The target is an MGT family glycosyltransferase from Bacillaceae.

Target sequence, possibly a single domain: MSKVLFFNFPGEGHINPTIALVEELIQRGEEVIYYCVEEYRKKIEKTKATFRAYENFMSRVDIMKRMNEKTNPLEMALRITKATDEIVADILEEIREEEYDYVIYDNNFTAGWIIADILNLPKISSCTTFAMNELVYAGVMNMKNQIDKESPMYQEIMAMYKK

Starting binder: SRAYLLFRLIHPLIFLINTVSEMYEEAVNAGDYEKAERKYESLQDFIAQYEKVKREYREALRQ

Predicted starting complex, target first:
Amino acid sequence: MSKVLFFNFPGEGHINPTIALVEELIQRGEEVIYYCVEEYRKKIEKTKATFRAYENFMSRVDIMKRMNEKTNPLEMALRITKATDEIVADILEEIREEEYDYVIYDNNFTAGWIIADILNLPKISSCTTFAMNELVYAGVMNMKNQIDKESPMYQEIMAMYKK
Amino acid sequence: SRAYLLFRLIHPLIFLINTVSEMYEEAVNAGDYEKAERKYESLQDFIAQYEKVKREYREALRQ
């Protein structure tokens, strides 16, 4: 009986393809904790997954709604990266007393693989768009990269998030 | 590390490229060809930034 952390990016194109997968996992007896935004709570809860909301996600990444022709690509990418770090910190604090077996995450939302690496969990990327397949290493169910918890890199990352 | 920071930018840039591409297609479908031209120019800017970050990431991995 596995317990799964599932991190998705808000959007019909990201969430709809995951519904059948989550229903299958639950039918096989796995427990799924599915992170997204409140807009998608009802759709996700129909799968019998446990829904959790990202704290303040929309205020952190809402710059997409205000895009115009003179938008600086690097600045927008940096803002999304910073919002990702803040979400990672919030989630790690929320789950600090919980145990999980693996992570599934949307390939456009890297908080999931960061969390999986910090927790030394197997991770699977959910690839939901065609344009990103060549840059995403899709693991079907299991990714073999794991972080050594005794490594200086892991300890440095954990110190950053605990502060 | 520089490689780690550059890697962190790759996925956000891919997402932004997809978003601007959708805006372009919507403008074309609506017949708003002036907006479509502006979105196409923006898309070129996002792709250029993405290619630059990707190139610098590959270089950082060699160091």

All structures here are computer models, and every binding effect is predicted from them rather than measured.

## Round 1

How is predicted binding affected by p.Arg8Tyr, p.Leu16Ala and p.Lys54Ser?

Result: Very negatively, and no reliable pose emerges. On the binder's first helix, Arg8 hydrogen-bonds to target Thr81 and forms a salt bridge with Asp85, while Leu16 nestles against target Met64, Met76, Ala77 and Ile80. Tyrosine lacks the charge and alanine the bulk, so either could be responsible. Lys54 has no steady contact to lose.

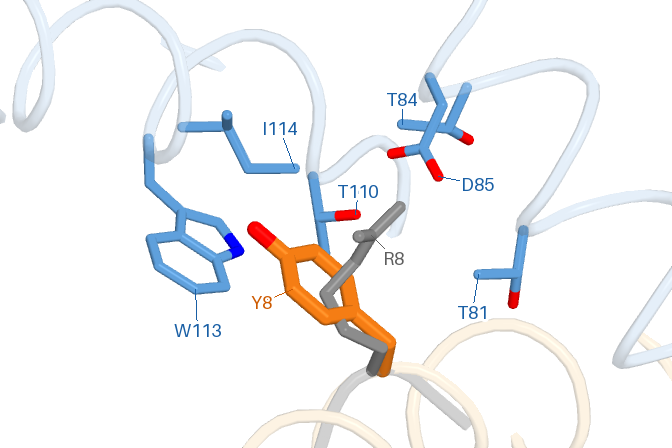
p.Arg8Tyr near target Thr81 and Asp85, with the old side chain gray, the new one orange and target residues blue. In every panel, a dashed line is a polar contact in that particular model; the description keeps to bonds found in a majority of the models.

## Round 2

Does the variant with p.Tyr4Arg and p.Leu16Ile improve predicted binding?

Result: No, it is a large regression, with no dependable pose. Arginine replaces an aromatic ring resting on target Trp113. Isoleucine stays hydrophobic but branches nearer the backbone, which may fit Leu16's site poorly. The effects cannot be separated.

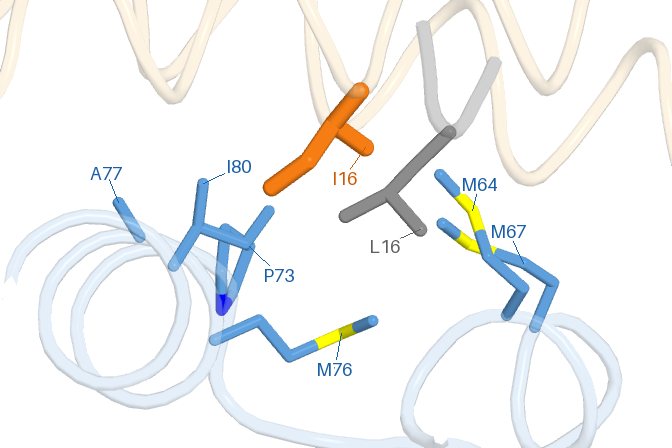
p.Leu16Ile near target Met76, Ala77 and Ile80.

## Round 3

If the parent sequence acquires p.Ser42Leu and p.Glu51Phe, which way does predicted binding move?

Result: Upward, and both second-helix mutations are kept. Position 42 trades a hydrogen bond to the target's Glu69 backbone for packing against Met67. Position 51, previously without a steady partner, meets target Ile157 and Met160. The pose shifts, bringing binder Ile47 onto target Val140. Added hydrophobic contact plausibly helps, though neither mutation is tested alone.

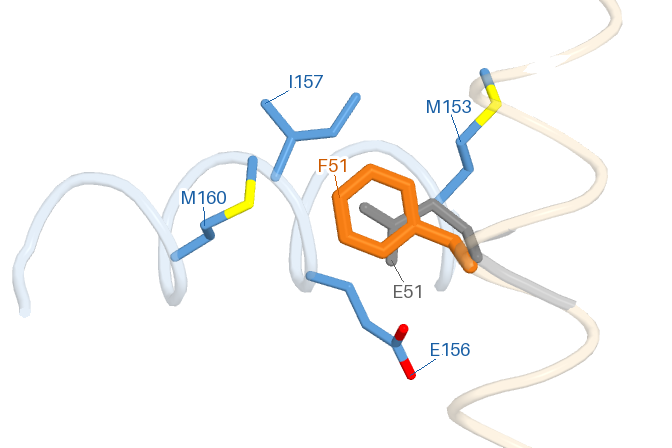
p.Glu51Phe near target Ile157 and Met160.

## Round 4

How is predicted binding affected by p.Leu16Val?

Result: Negatively, and the pose becomes uncertain. Leu16 lies against target Met67, Met76, Ala77 and Ile80. Since valine alone does the damage, hydrophobicity seems insufficient here: leucine's reach and shape probably matter, consistent with the alanine and isoleucine variants.

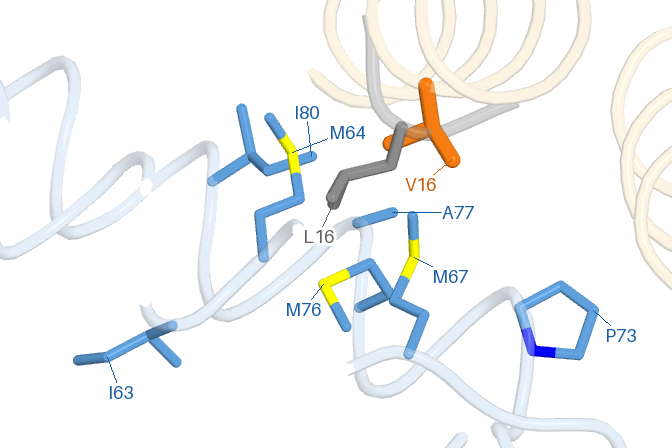
p.Leu16Val near target Met67, Met76 and Ile80.

## Round 5

Does the variant with p.Phe15Leu and p.Arg38Ile improve predicted binding?

Result: No, it is about level, so the parent sequence stays. In a shifted pose, Leu15 on the first helix keeps target Phe9 and Ile63 but loses Ile80. Ile38 on the second still touches target Glu69 but cannot form arginine's salt bridge, which appears dispensable.

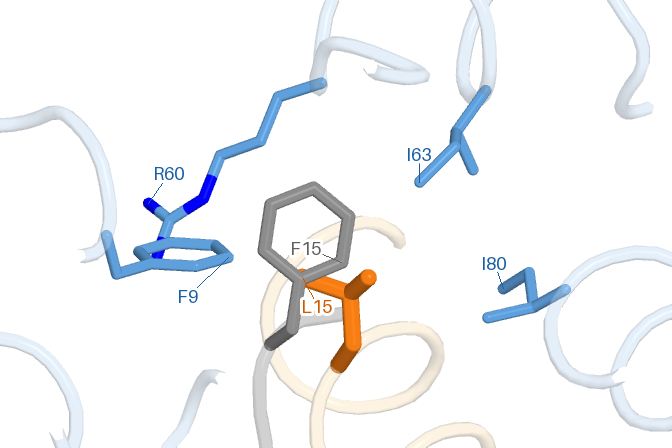
p.Phe15Leu near target Phe9, Ile63 and Ile80.

## Round 6

If the parent sequence acquires p.Leu43Ile and p.Asp45Glu, which way does predicted binding move?

Result: Downward. Neither residue at position 43 has a steady target contact. Asp45 grazes target Pro73, and the longer glutamate also brushes Thr71. Such faint second-helix contacts do not explain the decline.

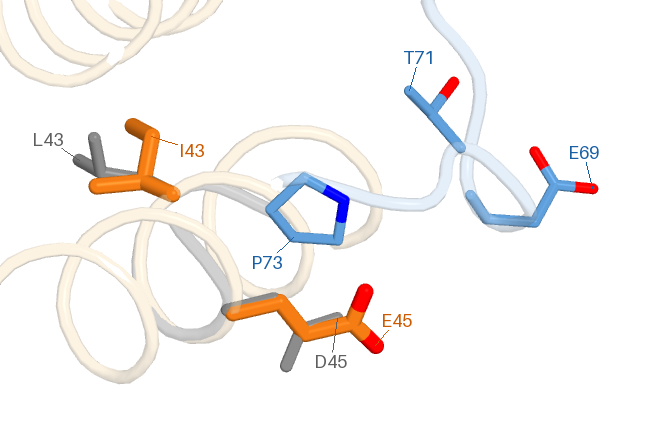
p.Asp45Glu and p.Leu43Ile near target Thr71 and Pro73.

## Round 7

How is predicted binding affected by p.Asp45Ser?

Result: Positively, and it joins the parent sequence. Serine, like aspartate, only skims target Pro73. The pose shifts: binder Thr19 gains a hydrogen bond to target Arg60, while binder Arg38 and Ile47 lose target Glu69 and Val140. A small, uncharged residue may suit this edge better than an acid, though its contacts do not show why.

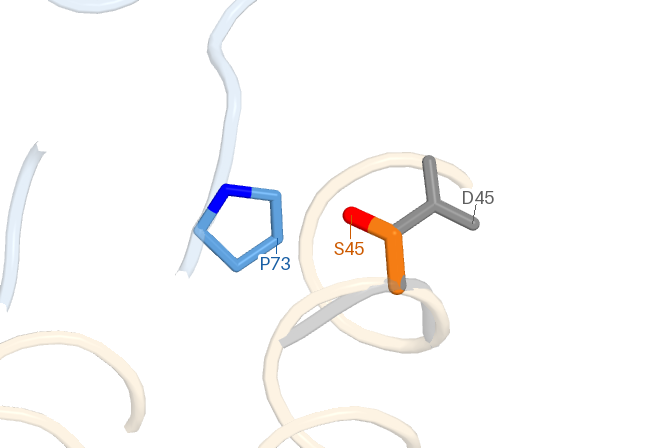
p.Asp45Ser near target Pro73.

## Round 8

Does the variant with p.Ile14Glu and p.Phe15Leu improve predicted binding?

Result: No, it is neither better nor worse, and is not kept. Position 14 moves from target Phe130 to Met132. Leu15 retains target Arg60 and Ile63 but gives up Phe9 and Ile80. Tolerance of a charge suggests that position 14 is not tightly buried.

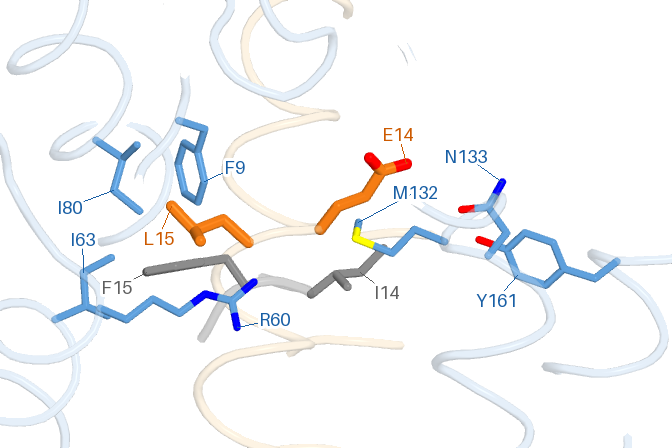
p.Phe15Leu and p.Ile14Glu near target Arg60, Ile63 and Met132.

## Round 9

If the parent sequence acquires p.Leu13Ala and p.Asn18Asp, which way does predicted binding move?

Result: Sharply downward, with a shifted pose. Alanine loses Leu13's contact with target Ala77, and Asp18, like asparagine, scarcely reaches target Arg60. Lost packing is a plausible cause, but aspartate's charge or its poor fit within a helix could contribute.

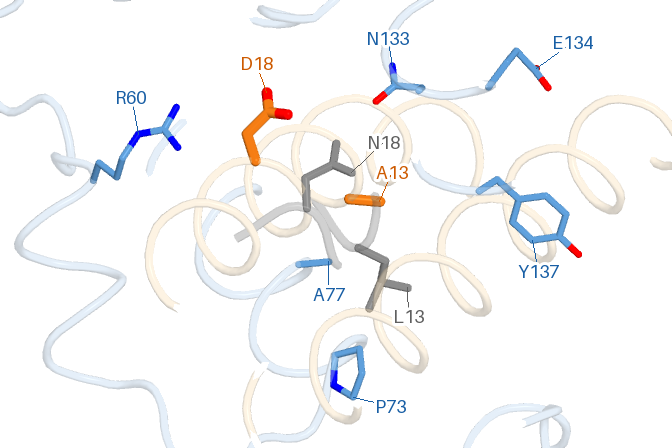
p.Asn18Asp and p.Leu13Ala near target Arg60 and Ala77.

## Round 10

How is predicted binding affected by p.Tyr4Gln, p.Leu9Lys and p.Pro12Leu?

Result: Very negatively, leaving no trustworthy pose. In the parent sequence, Tyr4 meets target Trp113, Leu9 covers Leu74, Ala77 and Leu78, and Pro12 sits against Ala77 and Ile80. Lysine brings charge to a hydrophobic patch, and leucine may crowd position 12, but no single mutation can be blamed.

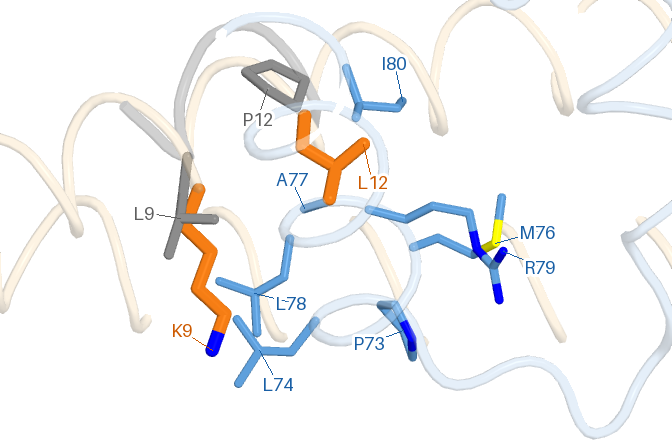
p.Pro12Leu and p.Leu9Lys near target Leu74, Ala77 and Ile80.

## Round 11

Does the p.His11Ile variant improve predicted binding?

Result: No, it is a regression. His11, on the first helix, hydrogen-bonds to target Asn108, including its backbone. Isoleucine's side chain cannot, and it keeps only the contact with target Thr110 as the pose shifts. This loop appears to need a polar partner.

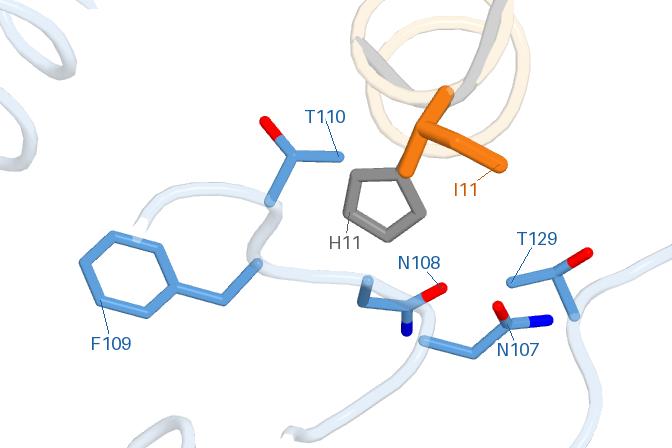
p.His11Ile near target Asn108 and Thr110.

## Round 12

If the parent sequence acquires p.Phe15Trp, which way does predicted binding move?

Result: Downward. Tryptophan keeps target Phe9 and Ile80 but exchanges Arg60 and Ile63 for Val61. The pose shifts, and binder Thr19 and Glu22 lose their polar links to target Arg60. The larger ring may be too bulky for a site that accepts leucine.

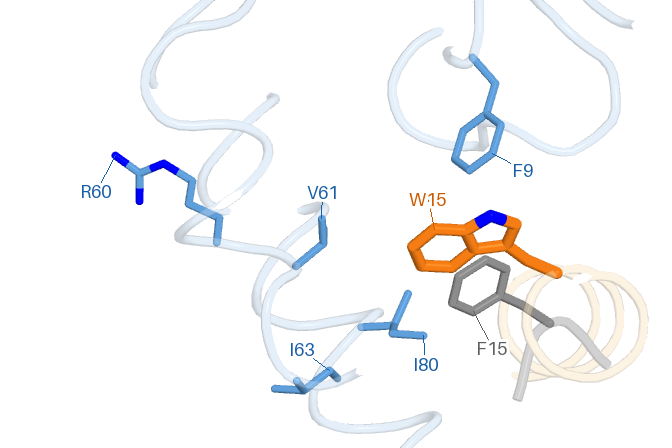
p.Phe15Trp near target Phe9, Val61 and Ile80.

## Round 13

How is predicted binding affected by p.Leu13Met, p.Tyr24Ser and p.Phe46Glu?

Result: Very negatively, with no convincing pose. Phe46, on the second helix, covers target Met67, Pro73 and Met76, a nonpolar surface ill-suited to glutamate. That is a likely culprit, although Leu13 touches target Ala77, and Tyr24, without a steady target contact, might support the binder's fold.

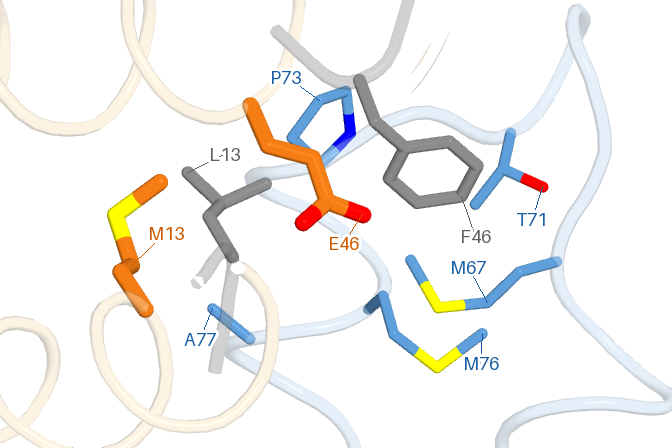
p.Phe46Glu and p.Leu13Met near target Met67, Pro73 and Ala77.

## Round 14

Does the variant with p.Ser21Leu and p.Phe51His improve predicted binding?

Result: No, it stays about even despite a shifted pose, and is not kept. Neither position has a steady target contact before or after. Phe51's contacts from round 3 are already absent in this parent sequence, which may explain the tolerance.

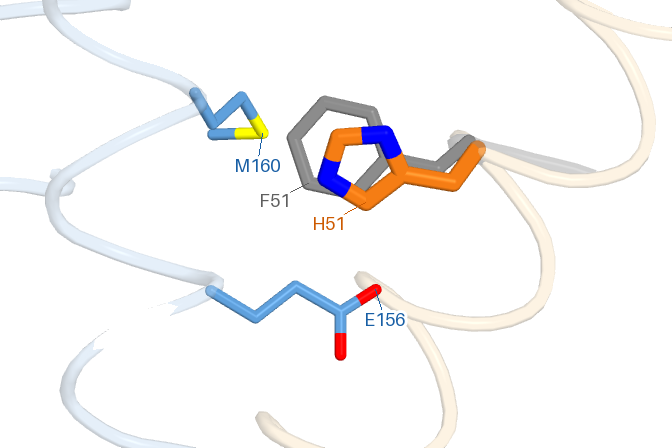
p.Phe51His near target Glu156 and Met160.

## Round 15

If the parent sequence acquires p.Ile14Leu and p.Phe51Arg, which way does predicted binding move?

Result: Essentially nowhere, so neither is retained. Position 14 swaps target Phe130 for Tyr137, adding a backbone hydrogen bond, and Arg51 finds no steady partner. Both positions again look permissive.

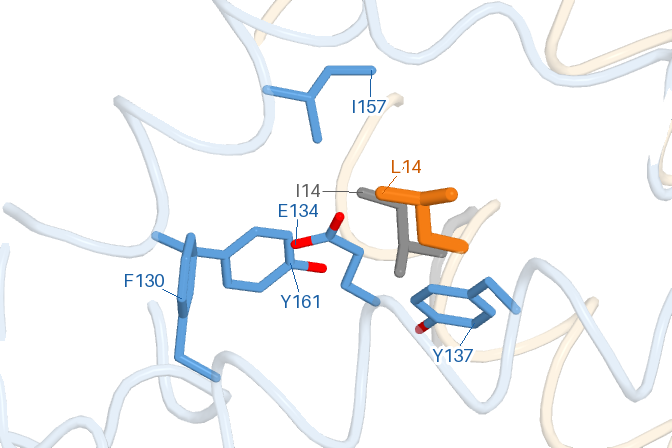
p.Ile14Leu near target Phe130 and Tyr137.

## Round 16

How is predicted binding affected by p.Pro12Ala, p.Thr19Met and p.Lys35Leu?

Result: Positively, and all three are carried forward. Ala12 preserves the contacts with target Ala77 and Ile80 and may steady the first helix, which proline tends to disrupt. Met19 gives up threonine's hydrogen bond to target Arg60 and its contacts with Met64 and Met67, lying instead against Phe9 and Arg60. Position 35 stays off the interface. In the shifted pose, binder Phe15 reaches target Phe109 and binder Glu26 forms a salt bridge with target Arg60. The credit belongs to the set.

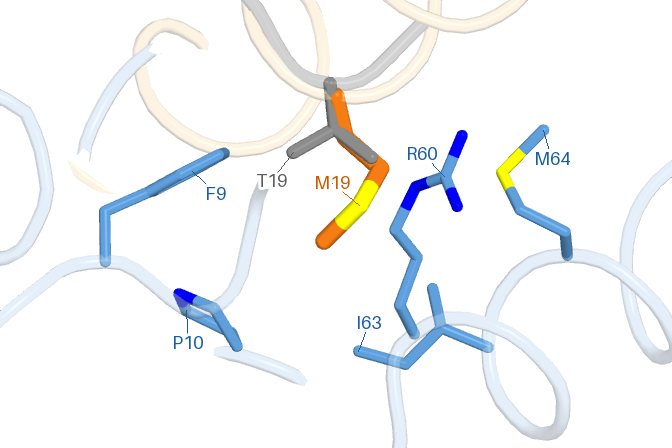
p.Thr19Met near target Phe9 and Arg60.

## Round 17

Does the variant with p.Tyr4Thr and p.Phe15Leu improve predicted binding?

Result: Yes, and both are kept. Thr4 touches target Trp113, which Tyr4 no longer does steadily. Leu15 keeps target Phe9 and Phe109 and adds Asn108, while leaving Pro10, Phe57, Ile63 and Ile80. As the pose shifts, binder His11 gains hydrogen bonds to target Asn108 and the Asn107 backbone. Leu15 appeared in level variants earlier, so the gain may depend on Thr4 or the changed parent sequence.

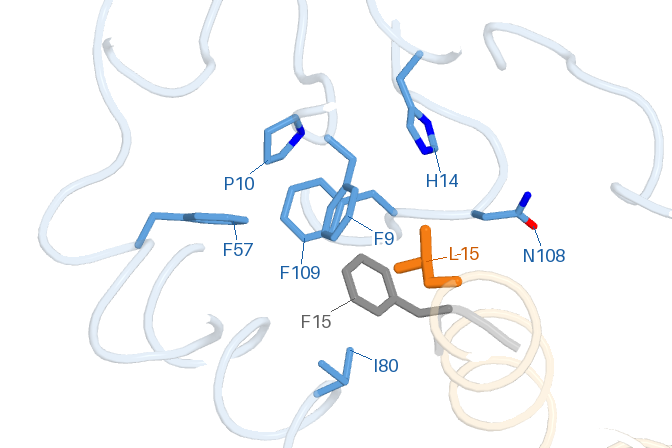
p.Phe15Leu near target Phe9, Asn108 and Phe109.

## Round 18

If the parent sequence acquires p.Glu25Asp and p.Phe46Asn, which way does predicted binding move?

Result: Downward. Asn46 keeps target Pro73 but loses Met67, Thr71 and Met76, while position 25 loses only a glancing contact with target Asn133. Together with round 13, this suggests that position 46 needs a large nonpolar side chain, though it is never changed alone.

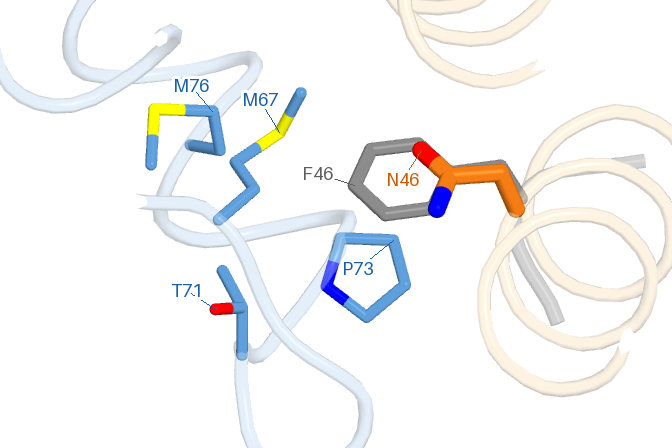
p.Phe46Asn near target Met67, Pro73 and Met76.

## Round 19

How is predicted binding affected by p.His11Phe, p.Lys39Ile and p.Glu59Tyr?

Result: Very negatively, and the pose shifts. Phe11 keeps target Thr110 but loses the hydrogen bonds to Asn107 and Asn108. Ile39 touches target Met67 without lysine's hydrogen bond to its backbone, and position 59 has no steady contact. Losing histidine probably contributes, as in round 11.

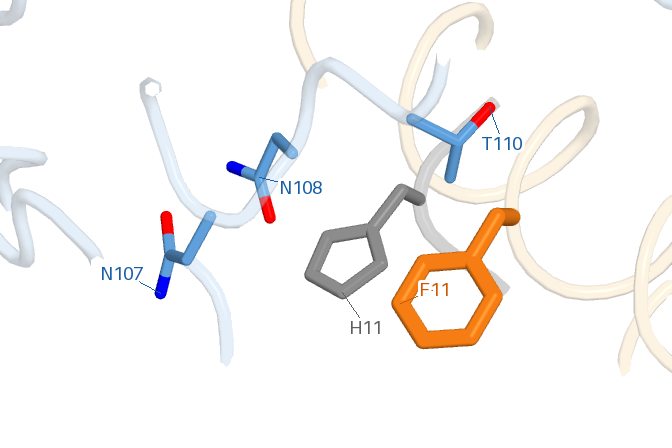
p.His11Phe near target Asn107, Asn108 and Thr110.

## What the target wants

The best design comes from round 17, with predicted binding far better than the start and a confidently modelled interface. It carries p.Tyr4Thr, p.Pro12Ala, p.Phe15Leu, p.Thr19Met, p.Lys35Leu, p.Ser42Leu, p.Asp45Ser and p.Glu51Phe.

Final binder: SRATLLFRLIHALILLINMVSEMYEEAVNAGDYELAERKYELLQSFIAQYFKVKREYREALRQ

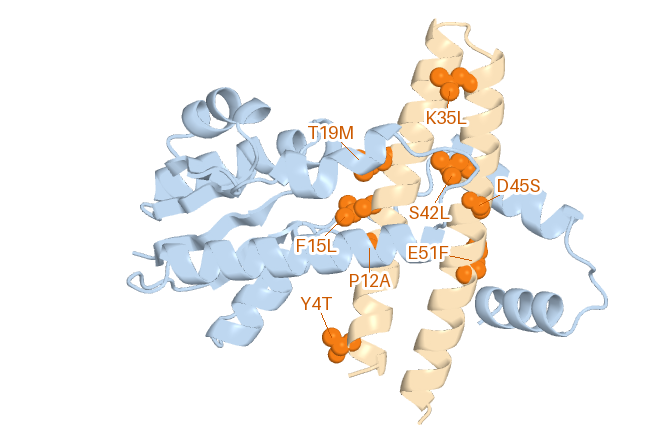
The final complex, with the target pale blue, the binder pale orange and side chains that differ from the start as orange spheres.

The predictions favor a first helix that lays Leu9, a small residue at 12, Leu13 and Leu16 against the target's hydrophobic stretch from Pro73 to Ile80. Binder Leu15 and Met19 cover target Phe9. Polar anchors accompany this packing: binder His11 at target Asn107 and Asn108, and binder Arg8 at target Thr81 and Asp85. On the second helix, they favor Phe46 over target Met67, Pro73 and Met76, with Leu42 nearby and a small, uncharged Ser45. Binder positions 14 and 51 tolerate varied chemistry.

Single mutations give the clearest predicted warnings: avoid shortening Leu16, replacing His11 with a nonpolar residue or enlarging position 15 to tryptophan. Combined mutations argue more tentatively against removing Arg8, putting charge at 9, adding bulk at 12, trimming Leu13 or making position 46 polar.